Scientist: The target is a response regulator from Myxococcaceae, possibly a single domain of it: MPTRMLIVEDEASLRWALNRYFTLRGYEVICAENIAEALETVSVAKTPFHVVLTDLHFEGRSCEDGLELVKCLKPLMPQLRFILLTASLEEDLRERARTAGVDVALVKPQRLPTLESYIAAFTSPAQLSAPESMPAAS

The starting minibinder is: DEEKRRRVIKMVEKLKGMDEEDMFEEGKKYSKKTLKDILEYVLYSDDPEYMKIADVIVLLFWNQ

Predicted complex (target, then binder):
């Protein structure tokens, strides 16, 4: 069964490129443009997602929509893993991301193979039996 | 259409001759439209060498 991932990205070209890249890598990719669409997509899904890849900010807004998405979904789906992408990652944001339930926070830009390695680690049978193996490079 | 395709192919072959660091620096000179045209071409080709170009273009989009 392929890993199901949700990509939440408001910029159309980047959303398209990420979708094609991970699809060619064998992932089942679903995309959303914003927090409302992401919430709807997860709520109607018949097959659970394994990972959500989300930006912190959408549409140039100062709102931290990416963290709000995590806060909404993580309590309902504790097994769902979250990768948060941000332009900068200060200690205050890092702590708020950890508290919200973000599994790893990364500063953009990221190499796609590096991003895939985090996703693979979340869905590996070895990682499922040893959850304290957390990514250190947040 | 065919002329655009030929231009994209020439640009892709130029990029293949570079290492990834040089690709990134060269790609900074291209417009977002040009980068998207190259990306669409390399992703539909299924060529593994073109996937390296795709990775660099995604990095360029993130760096904007």
């Amino acid at each position: 069964m392929p890993t199901r991932m949700l990509i939440v990205e408001d910029e159309a070209s980047l959303r398209w490129a990420l979708n094609r890249y991970f699809t060619l890598r064998g992932y089942e990719v679903i995309c959303a443009e914003n927090i409302a669409e992401a919430l709807e997509t997860v709520s109607v899904a018949k097959t659970p997602f394994h990972v959500v890849l989300t930006d912190l900010h959408f549409e140039g807004r100062s709102c931290e929509d990416g963290l709000e998405l995590v806060k909404c979904l993580k309590p309902l789906m504790p097994q769902l893993r979250f990768i948060l992408l941000t332009a900068s990652l200060e200690e205050d944001l890092r702590e708020r991301a950890r508290t919200a339930g973000v599994d790893v926070a990364l500063v953009k830009p990221q190499r796609l193979p590096t991003l895939e390695s985090y996703i693979a680690a979340f869905t590996s049978p070895a990682q499922l039996s040893a959850p304290e193996s957390m990514p250190a490079a947040s | 259409d065919e002329e655009k395709r030929r231009r994209v192919i020439k640009m892709v072959e130029k990029l293949k001759g570079m290492d990834e660091e040089d690709m990134f620096e060269e790609g900074k000179k291209y417009s977002k439209k040009t980068l998207k045209d190259i990306l669409e071409y390399v992703l539909y080709s299924d060529d593994p060498e073109y996937m390296k170009i795709a990775d660099v273009i995604v990095l360029l989009f993130w760096n904007q």

Colleague: All the structures and binding changes we discuss are computed predictions rather than measurements.

Scientist: With the starting design as the template, what does p.Glu40Tyr do? The binder's Glu40 lies against the target's Trp16.

Colleague: Predicted binding is about the same, so the template stays. Tyr40 rests against the target's Arg20 instead, while binder Leu43 reaches target Leu24 and binder Asp55 meets target Arg111. The ring seems to trade one contact for another without net benefit.

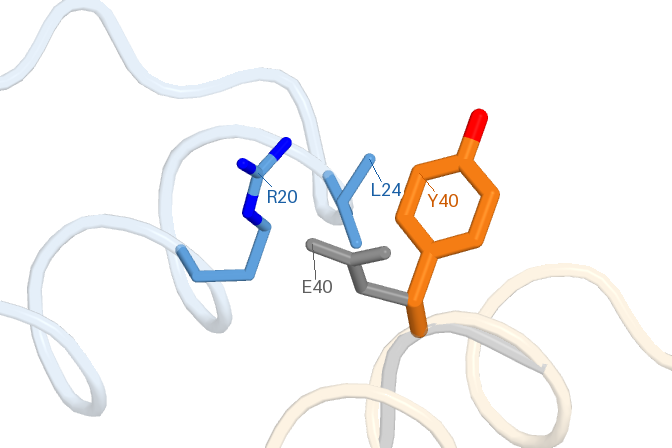
The p.Glu40Tyr swap near target Arg20 and Leu24, with the old side chain gray, the new one orange and target residues blue. Each close-up shows one of several predicted models, with close polar atoms joined by dashes; the description keeps to bonds found in a majority of the models.

Scientist: What about p.Lys36Gln with p.Trp62Lys? Lys36 only grazes the target's Ser13, while Trp62 nestles among its Leu14, Leu18, Leu85, Lys108, Pro109, Gln110 and Leu115.

Colleague: This mutant is predicted to bind far worse, and its placement on the target is uncertain. Putting a positive charge among leucines and beside the target's Lys108 could be costly, though the two swaps can't be separated.

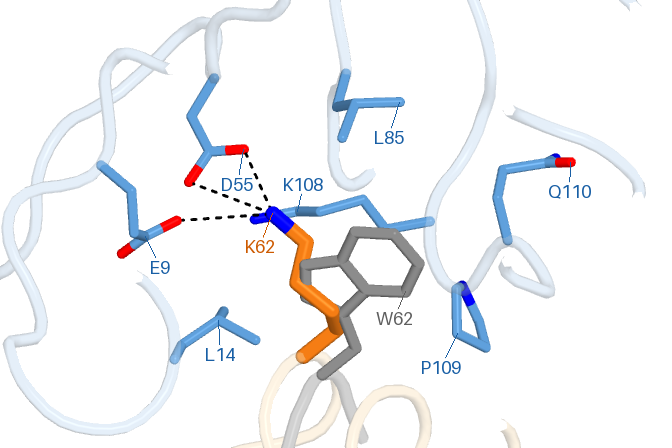
The p.Trp62Lys swap, with target residues including Leu14, Leu85, Lys108 and Pro109.

Scientist: Leu39, in the binder's third helix, sits against target Trp16 and Ala17. How does p.Leu39Asn fare?

Colleague: It is expected to hurt, and no reliable bound arrangement emerges. Asparagine is close to leucine in size but polar, so it probably makes a poor cover for an aromatic ring and a methyl group.

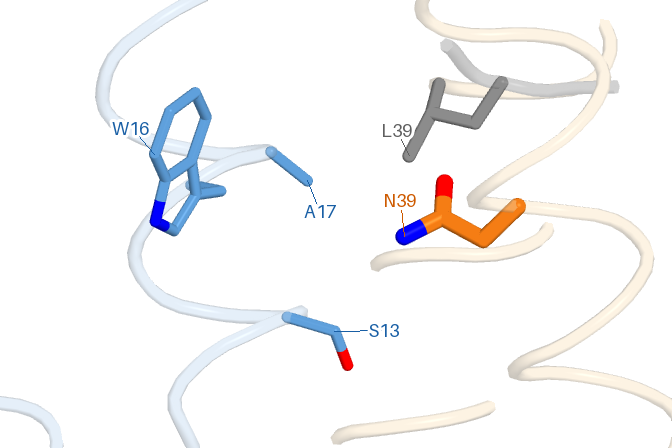
The p.Leu39Asn swap beside target Ser13, Trp16 and Ala17.

Scientist: And p.Asp55Trp, in the fourth helix? Asp55 touches the target's Leu112 and hydrogen-bonds to its backbone.

Colleague: The modelled interaction gets much weaker, with no dependable position for the binder. Tryptophan can't accept a hydrogen bond as the carboxylate does, and it may be too bulky so close to the target's main chain.

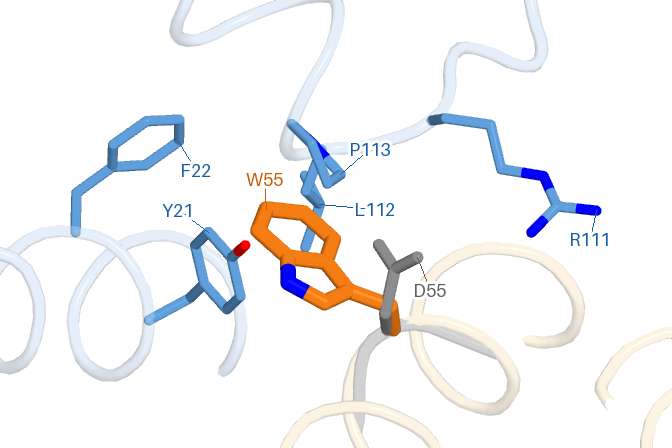
The p.Asp55Trp swap, with target residues including Tyr21, Arg111, Leu112 and Pro113.

Scientist: Suppose we combine p.Lys36Met and p.Asp55Asn, changing both the light touch on target Ser13 and the bond to target Leu112.

Colleague: That is a poorer predicted binder, again without a trustworthy pose. Asparagine keeps aspartate's shape but lacks its charge, which may matter near the target's Arg111. The swap at 36 could also contribute.

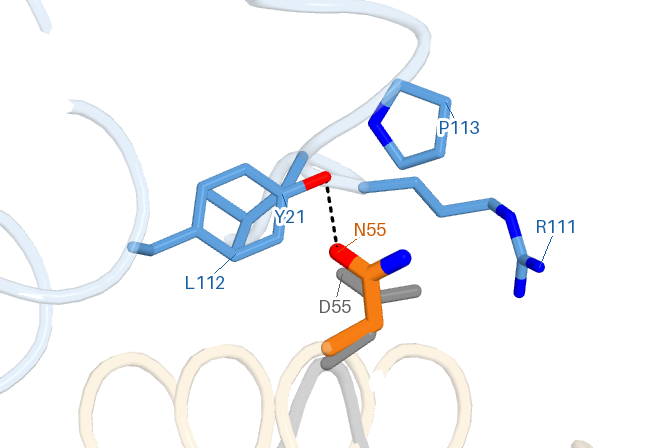
The p.Asp55Asn swap near target Tyr21, Arg111, Leu112 and Pro113.

Scientist: Met51, also in the fourth helix, leans on the target's Leu24. What happens with p.Met51Gln?

Colleague: It is predicted to strengthen binding, and this mutant becomes the template. Gln51 lies against the target's Pro113 instead, and binder Leu59 loses touch with target Arg111. A polar side chain of similar length may suit a partly exposed spot, but the contacts alone don't explain the gain.

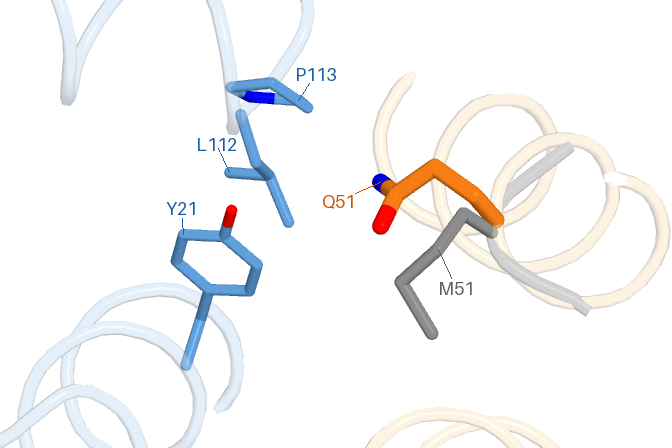
The p.Met51Gln swap beside target Tyr21, Leu112 and Pro113.

Scientist: How about p.Glu20Asp with p.Glu40His? In this template, the binder's Glu20 forms a salt bridge with target Arg111. Its Glu40 forms one with target Arg20 and touches target Trp16.

Colleague: The pair is expected to hurt, and the binding geometry is unresolved. Aspartate shortens one acid's reach and histidine removes the other acid, so both bridges may suffer. Tyrosine is tolerated at 40 in the starting design, so the loss of that charge needn't be the cause.

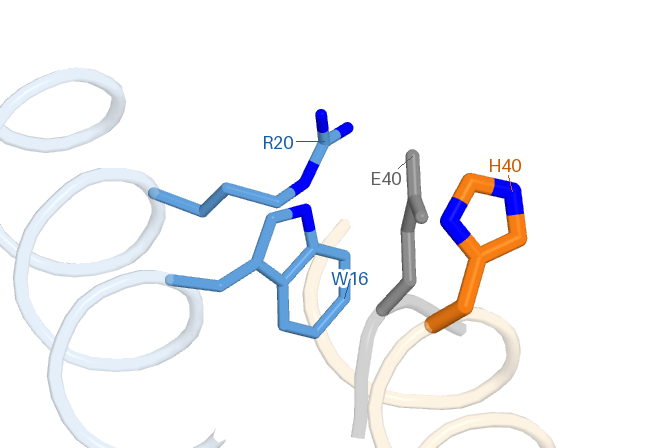
The p.Glu40His swap next to target Trp16 and Arg20.

Scientist: Back at Leu39, which covers target Trp16 and Ala17, what does p.Leu39Ala give?

Colleague: Predicted binding gets weaker. Ala39 still touches the target's Trp16 but no longer reaches Ala17. Binder Leu43 picks up target Trp16 and binder Tyr44 picks up target Arg20, apparently without making up the loss. Taken with the asparagine result, this suggests position 39 needs both bulk and nonpolar character.

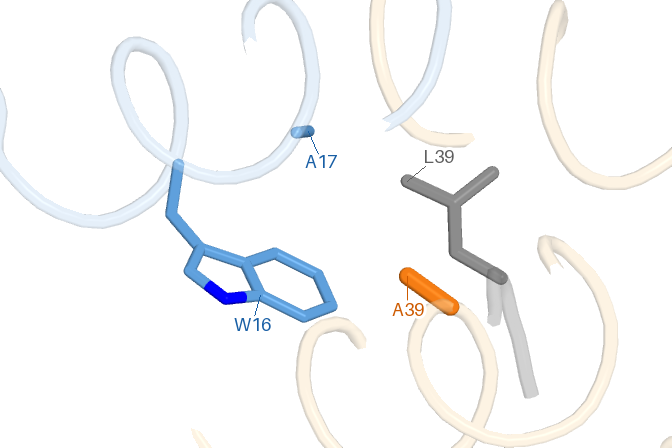
The p.Leu39Ala swap beside target Trp16 and Ala17.

Scientist: Take p.Val58Met together with p.Phe61His. Val58 contacts the target's Leu112, and Phe61 lies across its Ser13, Leu14 and Ala17.

Colleague: That is a much poorer predicted binder, and the model can't place it with confidence. Histidine brings a smaller, more polar ring to a largely nonpolar patch, while methionine might crowd the target's Leu112. Either or both could be responsible.

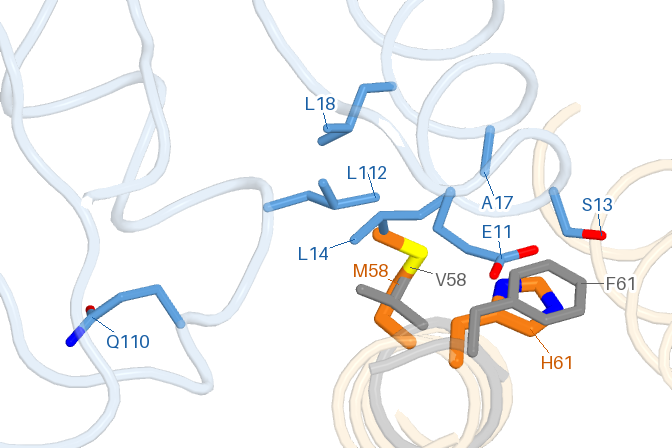
The p.Val58Met and p.Phe61His swaps, with target residues including Ser13, Leu14, Ala17 and Leu112.

Scientist: And p.Gln51Arg plus p.Asp55Asn? Gln51 meets target Pro113, and in this template Asp55 just brushes target Arg111, Leu112 and Pro113.

Colleague: Together they are predicted to weaken binding sharply, leaving no credible pose. They add a positive charge and remove a negative one near the target's Arg111, which is plausibly unfavorable. Asn55 appears in both this mutant and an earlier poorer one, but never alone.

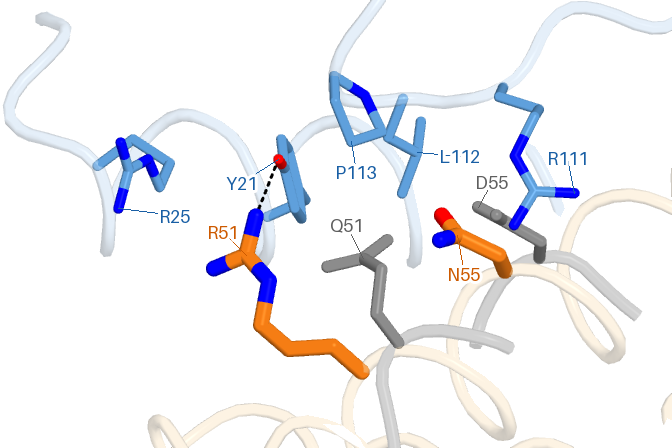
The p.Gln51Arg and p.Asp55Asn swaps, with target residues including Tyr21, Arg25, Arg111 and Pro113.

Scientist: What of p.Leu59Met with p.Trp62Gln? Leu59 touches the target's Pro109, and Trp62 contacts its Leu14, Leu85, Lys108, Pro109 and Gln110.

Colleague: This mutant is predicted to bind far better, and both swaps enter the template. Met59 reaches the target's Arg111 as well as Pro109. Gln62 keeps contact with target Leu14 and Pro109 and hydrogen-bonds to the backbone of target Gln110. A smaller, neutral polar group and a flexible methionine may fit this loop more comfortably, though neither can take the credit alone.

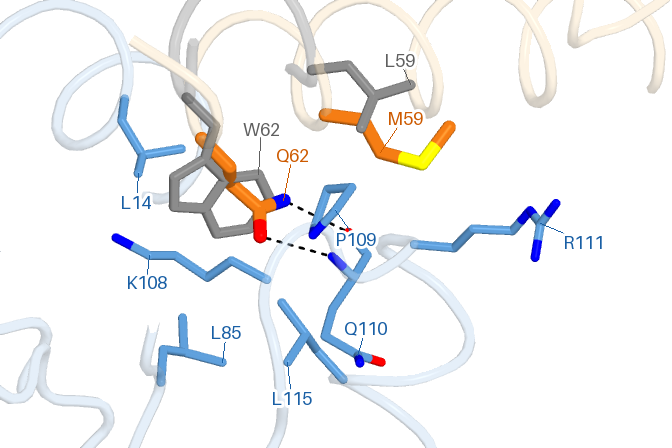
The p.Leu59Met and p.Trp62Gln swaps, with target residues including Leu14, Pro109, Gln110 and Arg111.

Scientist: Now consider p.Tyr44Glu and p.Gln62Ser. Tyr44 hydrogen-bonds to target Arg20 and touches target Leu24. Gln62 has the contacts you just described with target Leu14, Pro109 and Gln110.

Colleague: They are expected to help, so the template takes both. Glu44 has no stable partner, and Ser62 only skims the target's Leu14. Binder Met59 leaves target Arg111, which now forms a salt bridge with binder Asp55. That bridge, or extra negative charge near the target's arginines, might outweigh the lost contacts, but the swaps themselves offer no direct explanation.

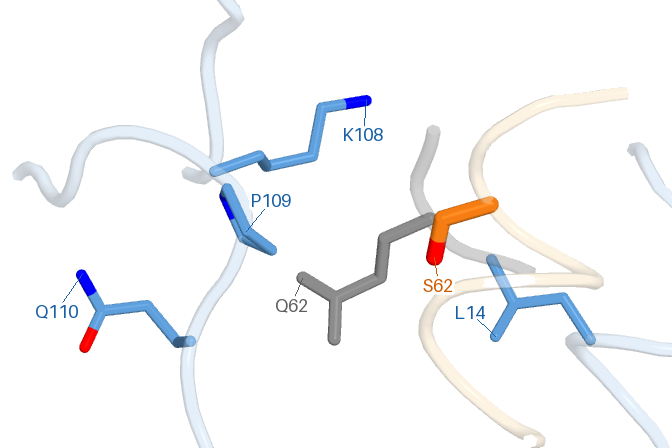
The p.Gln62Ser swap near target Leu14, Lys108, Pro109 and Gln110.

Scientist: Asp19 sits in a binder loop with no lasting contact to the target. What does p.Asp19Ser do?

Colleague: The modelled interaction is essentially unchanged, and the template keeps Asp19. Serine doesn't engage the target either, which probably explains why the swap matters so little.

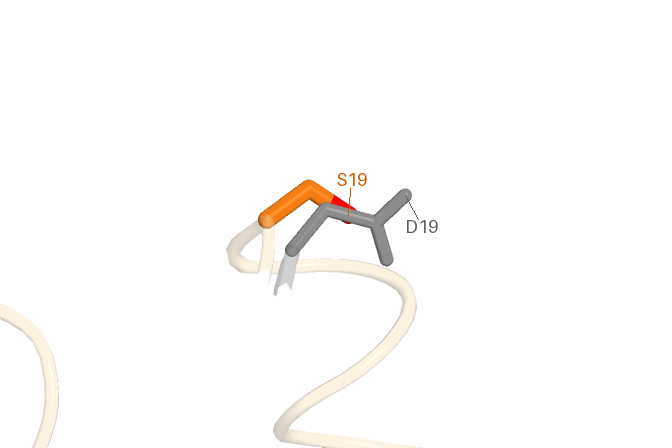
The p.Asp19Ser swap, with no target residue close enough to draw.

Scientist: And p.Ser62Trp, where the serine hardly touches target Leu14?

Colleague: Restoring tryptophan is predicted to weaken binding. It regains the target's Leu14, Leu85, Lys108, Pro109 and Gln110, and binder Glu44 forms a salt bridge with target Arg20. As a lone swap, it shows that this template favors serine over tryptophan despite the smaller contact area. Perhaps the large ring keeps the rest of the helix from settling well.

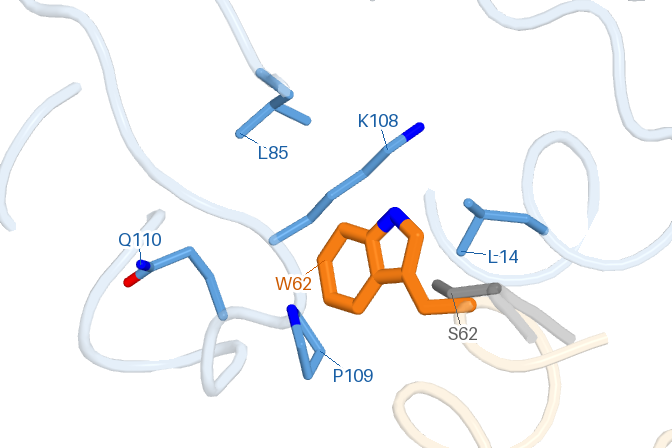
The p.Ser62Trp swap among target Leu14, Leu85, Lys108, Pro109 and Gln110.

Scientist: Next door, Phe61 covers the target's Ser13, Leu14 and Ala17. How does p.Phe61Gln do?

Colleague: It is expected to hurt badly, and the binder has no well-defined placement. Nothing else changes, so the loss belongs to position 61. A flexible amide probably can't replace a flat, nonpolar ring against this target helix.

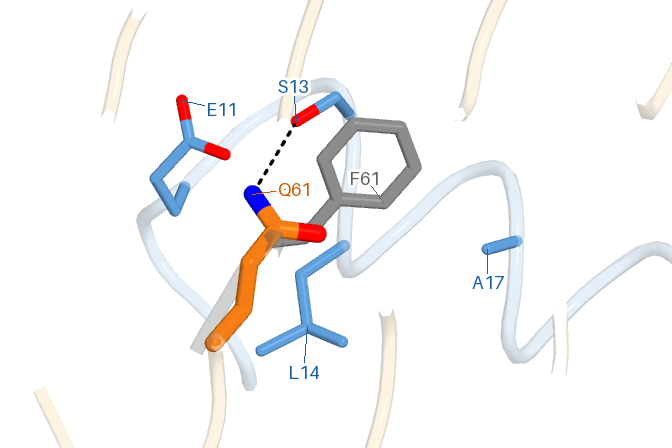
The p.Phe61Gln swap beside target Glu11, Ser13, Leu14 and Ala17.

Scientist: What about p.Glu20Ile with p.Phe61Met? The binder's Glu20 pairs with target Arg111, and Phe61 covers that same patch.

Colleague: Predicted binding falls steeply. Ile20 only brushes the target's Arg111, with no salt bridge, and Met61 keeps target Ser13 and Leu14 but misses Ala17. Binder Gln51 gains contact and a hydrogen bond with target Tyr21, apparently too little to compensate. The lost charge and the lost ring may both count.

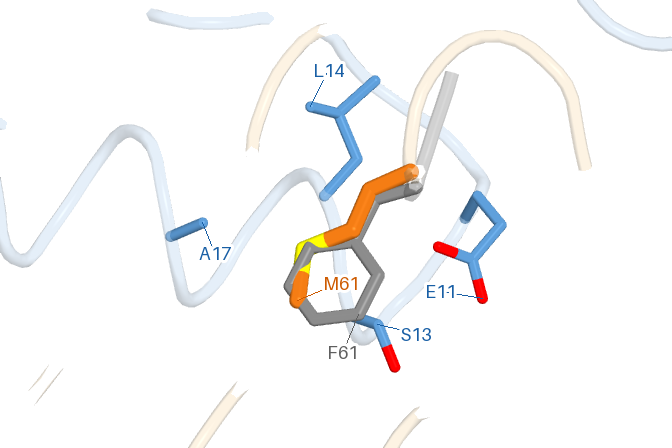
The p.Phe61Met swap near target Glu11, Ser13, Leu14 and Ala17.

Scientist: And p.Phe61Met with p.Ser62Met, replacing the ring over target Ser13, Leu14 and Ala17 and the serine that skims Leu14?

Colleague: This one is also predicted to bind far worse. Met61 retains only the target's Leu14. Met62 touches target Leu14, Pro109 and Gln110, and binder Met59 gains target Gln110 and Arg111. Elsewhere, binder Glu40 loses its bridge to target Arg20, Leu43 loses target Tyr21, and Gln51 loses target Pro113. The binder may shift toward the loop at the expense of its other contacts, though neither swap is isolated.

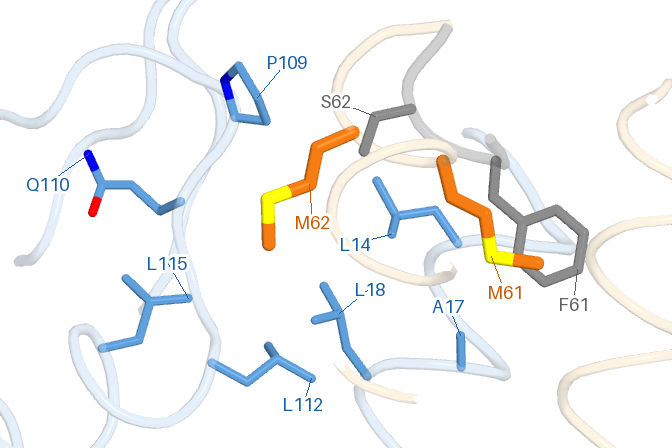
The p.Phe61Met and p.Ser62Met swaps, with target residues including Leu14, Ala17, Pro109 and Gln110.

Scientist: How do p.Leu43Met and p.Met59Lys fare together? Leu43 rests against the target's Arg20, Tyr21 and Leu24, and Met59 against its Pro109.

Colleague: The modelled interaction gets much weaker. Met43 keeps the same partners, whereas Lys59 makes no lasting contact. That makes lysine the likelier cause, perhaps through repulsion from the target's Lys108 and Arg111, although a poorer fit at 43 remains possible.

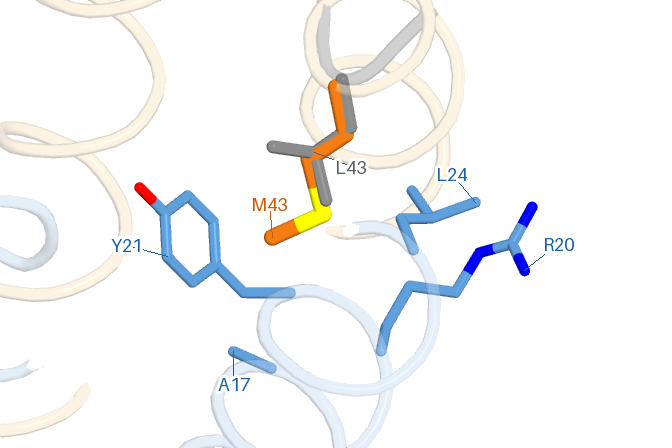
The p.Leu43Met swap beside target Ala17, Arg20, Tyr21 and Leu24.

Scientist: What about p.Asp1Ser? Asp1, at the binder's N-terminus, has no regular partner on the target.

Colleague: It is expected to make little difference, so the template stands. Ser1 also stays clear of the target, as one would expect for a position away from the interface.

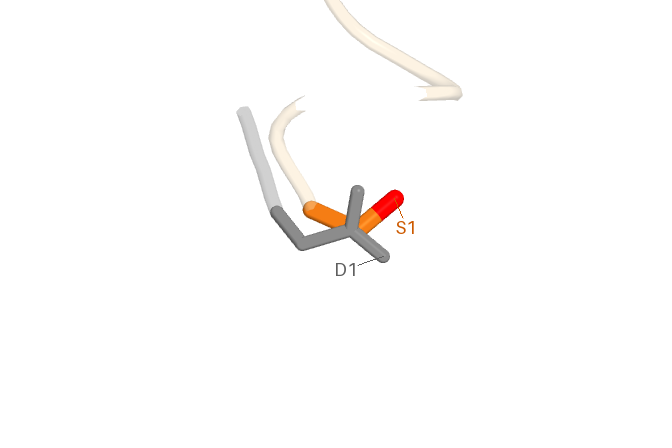
The p.Asp1Ser swap, with no target residue near enough to show.

Scientist: Which design comes out best overall?

Colleague: The current template, which carries p.Tyr44Glu, p.Met51Gln, p.Leu59Met and p.Trp62Ser. It is predicted to bind far better than the starting design, and its interface is modelled with confidence. Its sequence is: DEEKRRRVIKMVEKLKGMDEEDMFEEGKKYSKKTLKDILEYVLESDDPEYQKIADVIVMLFSNQ

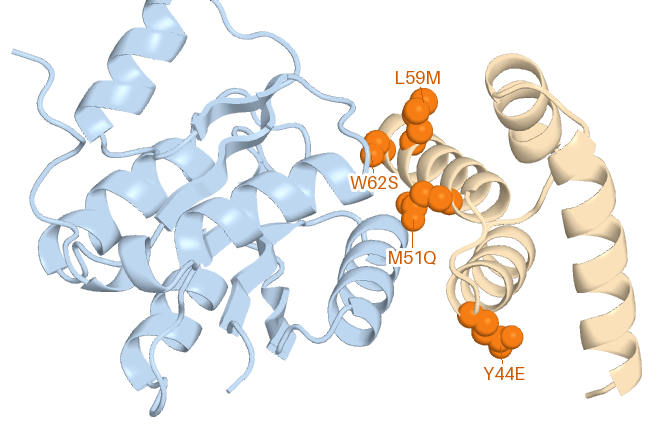
The whole final complex, with the target pale blue, the binder pale orange and side chains that differ from the start as orange spheres.

Scientist: So what does this target want from a binder?

Colleague: The predictions favor a nonpolar core bordered by acids. The clearest core preferences are binder Phe61 over target Ser13, Leu14 and Ala17, and Leu39 over target Trp16 and Ala17. Binder Leu43 against target Arg20, Tyr21 and Leu24, Val58 against target Leu112, and Met59 against target Pro109 complete it, though none of these is varied alone.

Around that core, the model favors binder Asp55, which pairs with target Arg111 and bonds to the backbone of target Leu112. Binder Glu20 also pairs with target Arg111, binder Glu40 more dispensably with target Arg20, and binder Lys32 with target Glu11. Glutamine is preferred to methionine at binder position 51, and a small, neutral polar residue suits 62.

The predictions argue against losing the ring at 61, making 39 small or polar, and putting tryptophan at 55 or back at 62. More tentatively, they argue against removing acids or adding positive charges near the target's Lys108 and Arg111.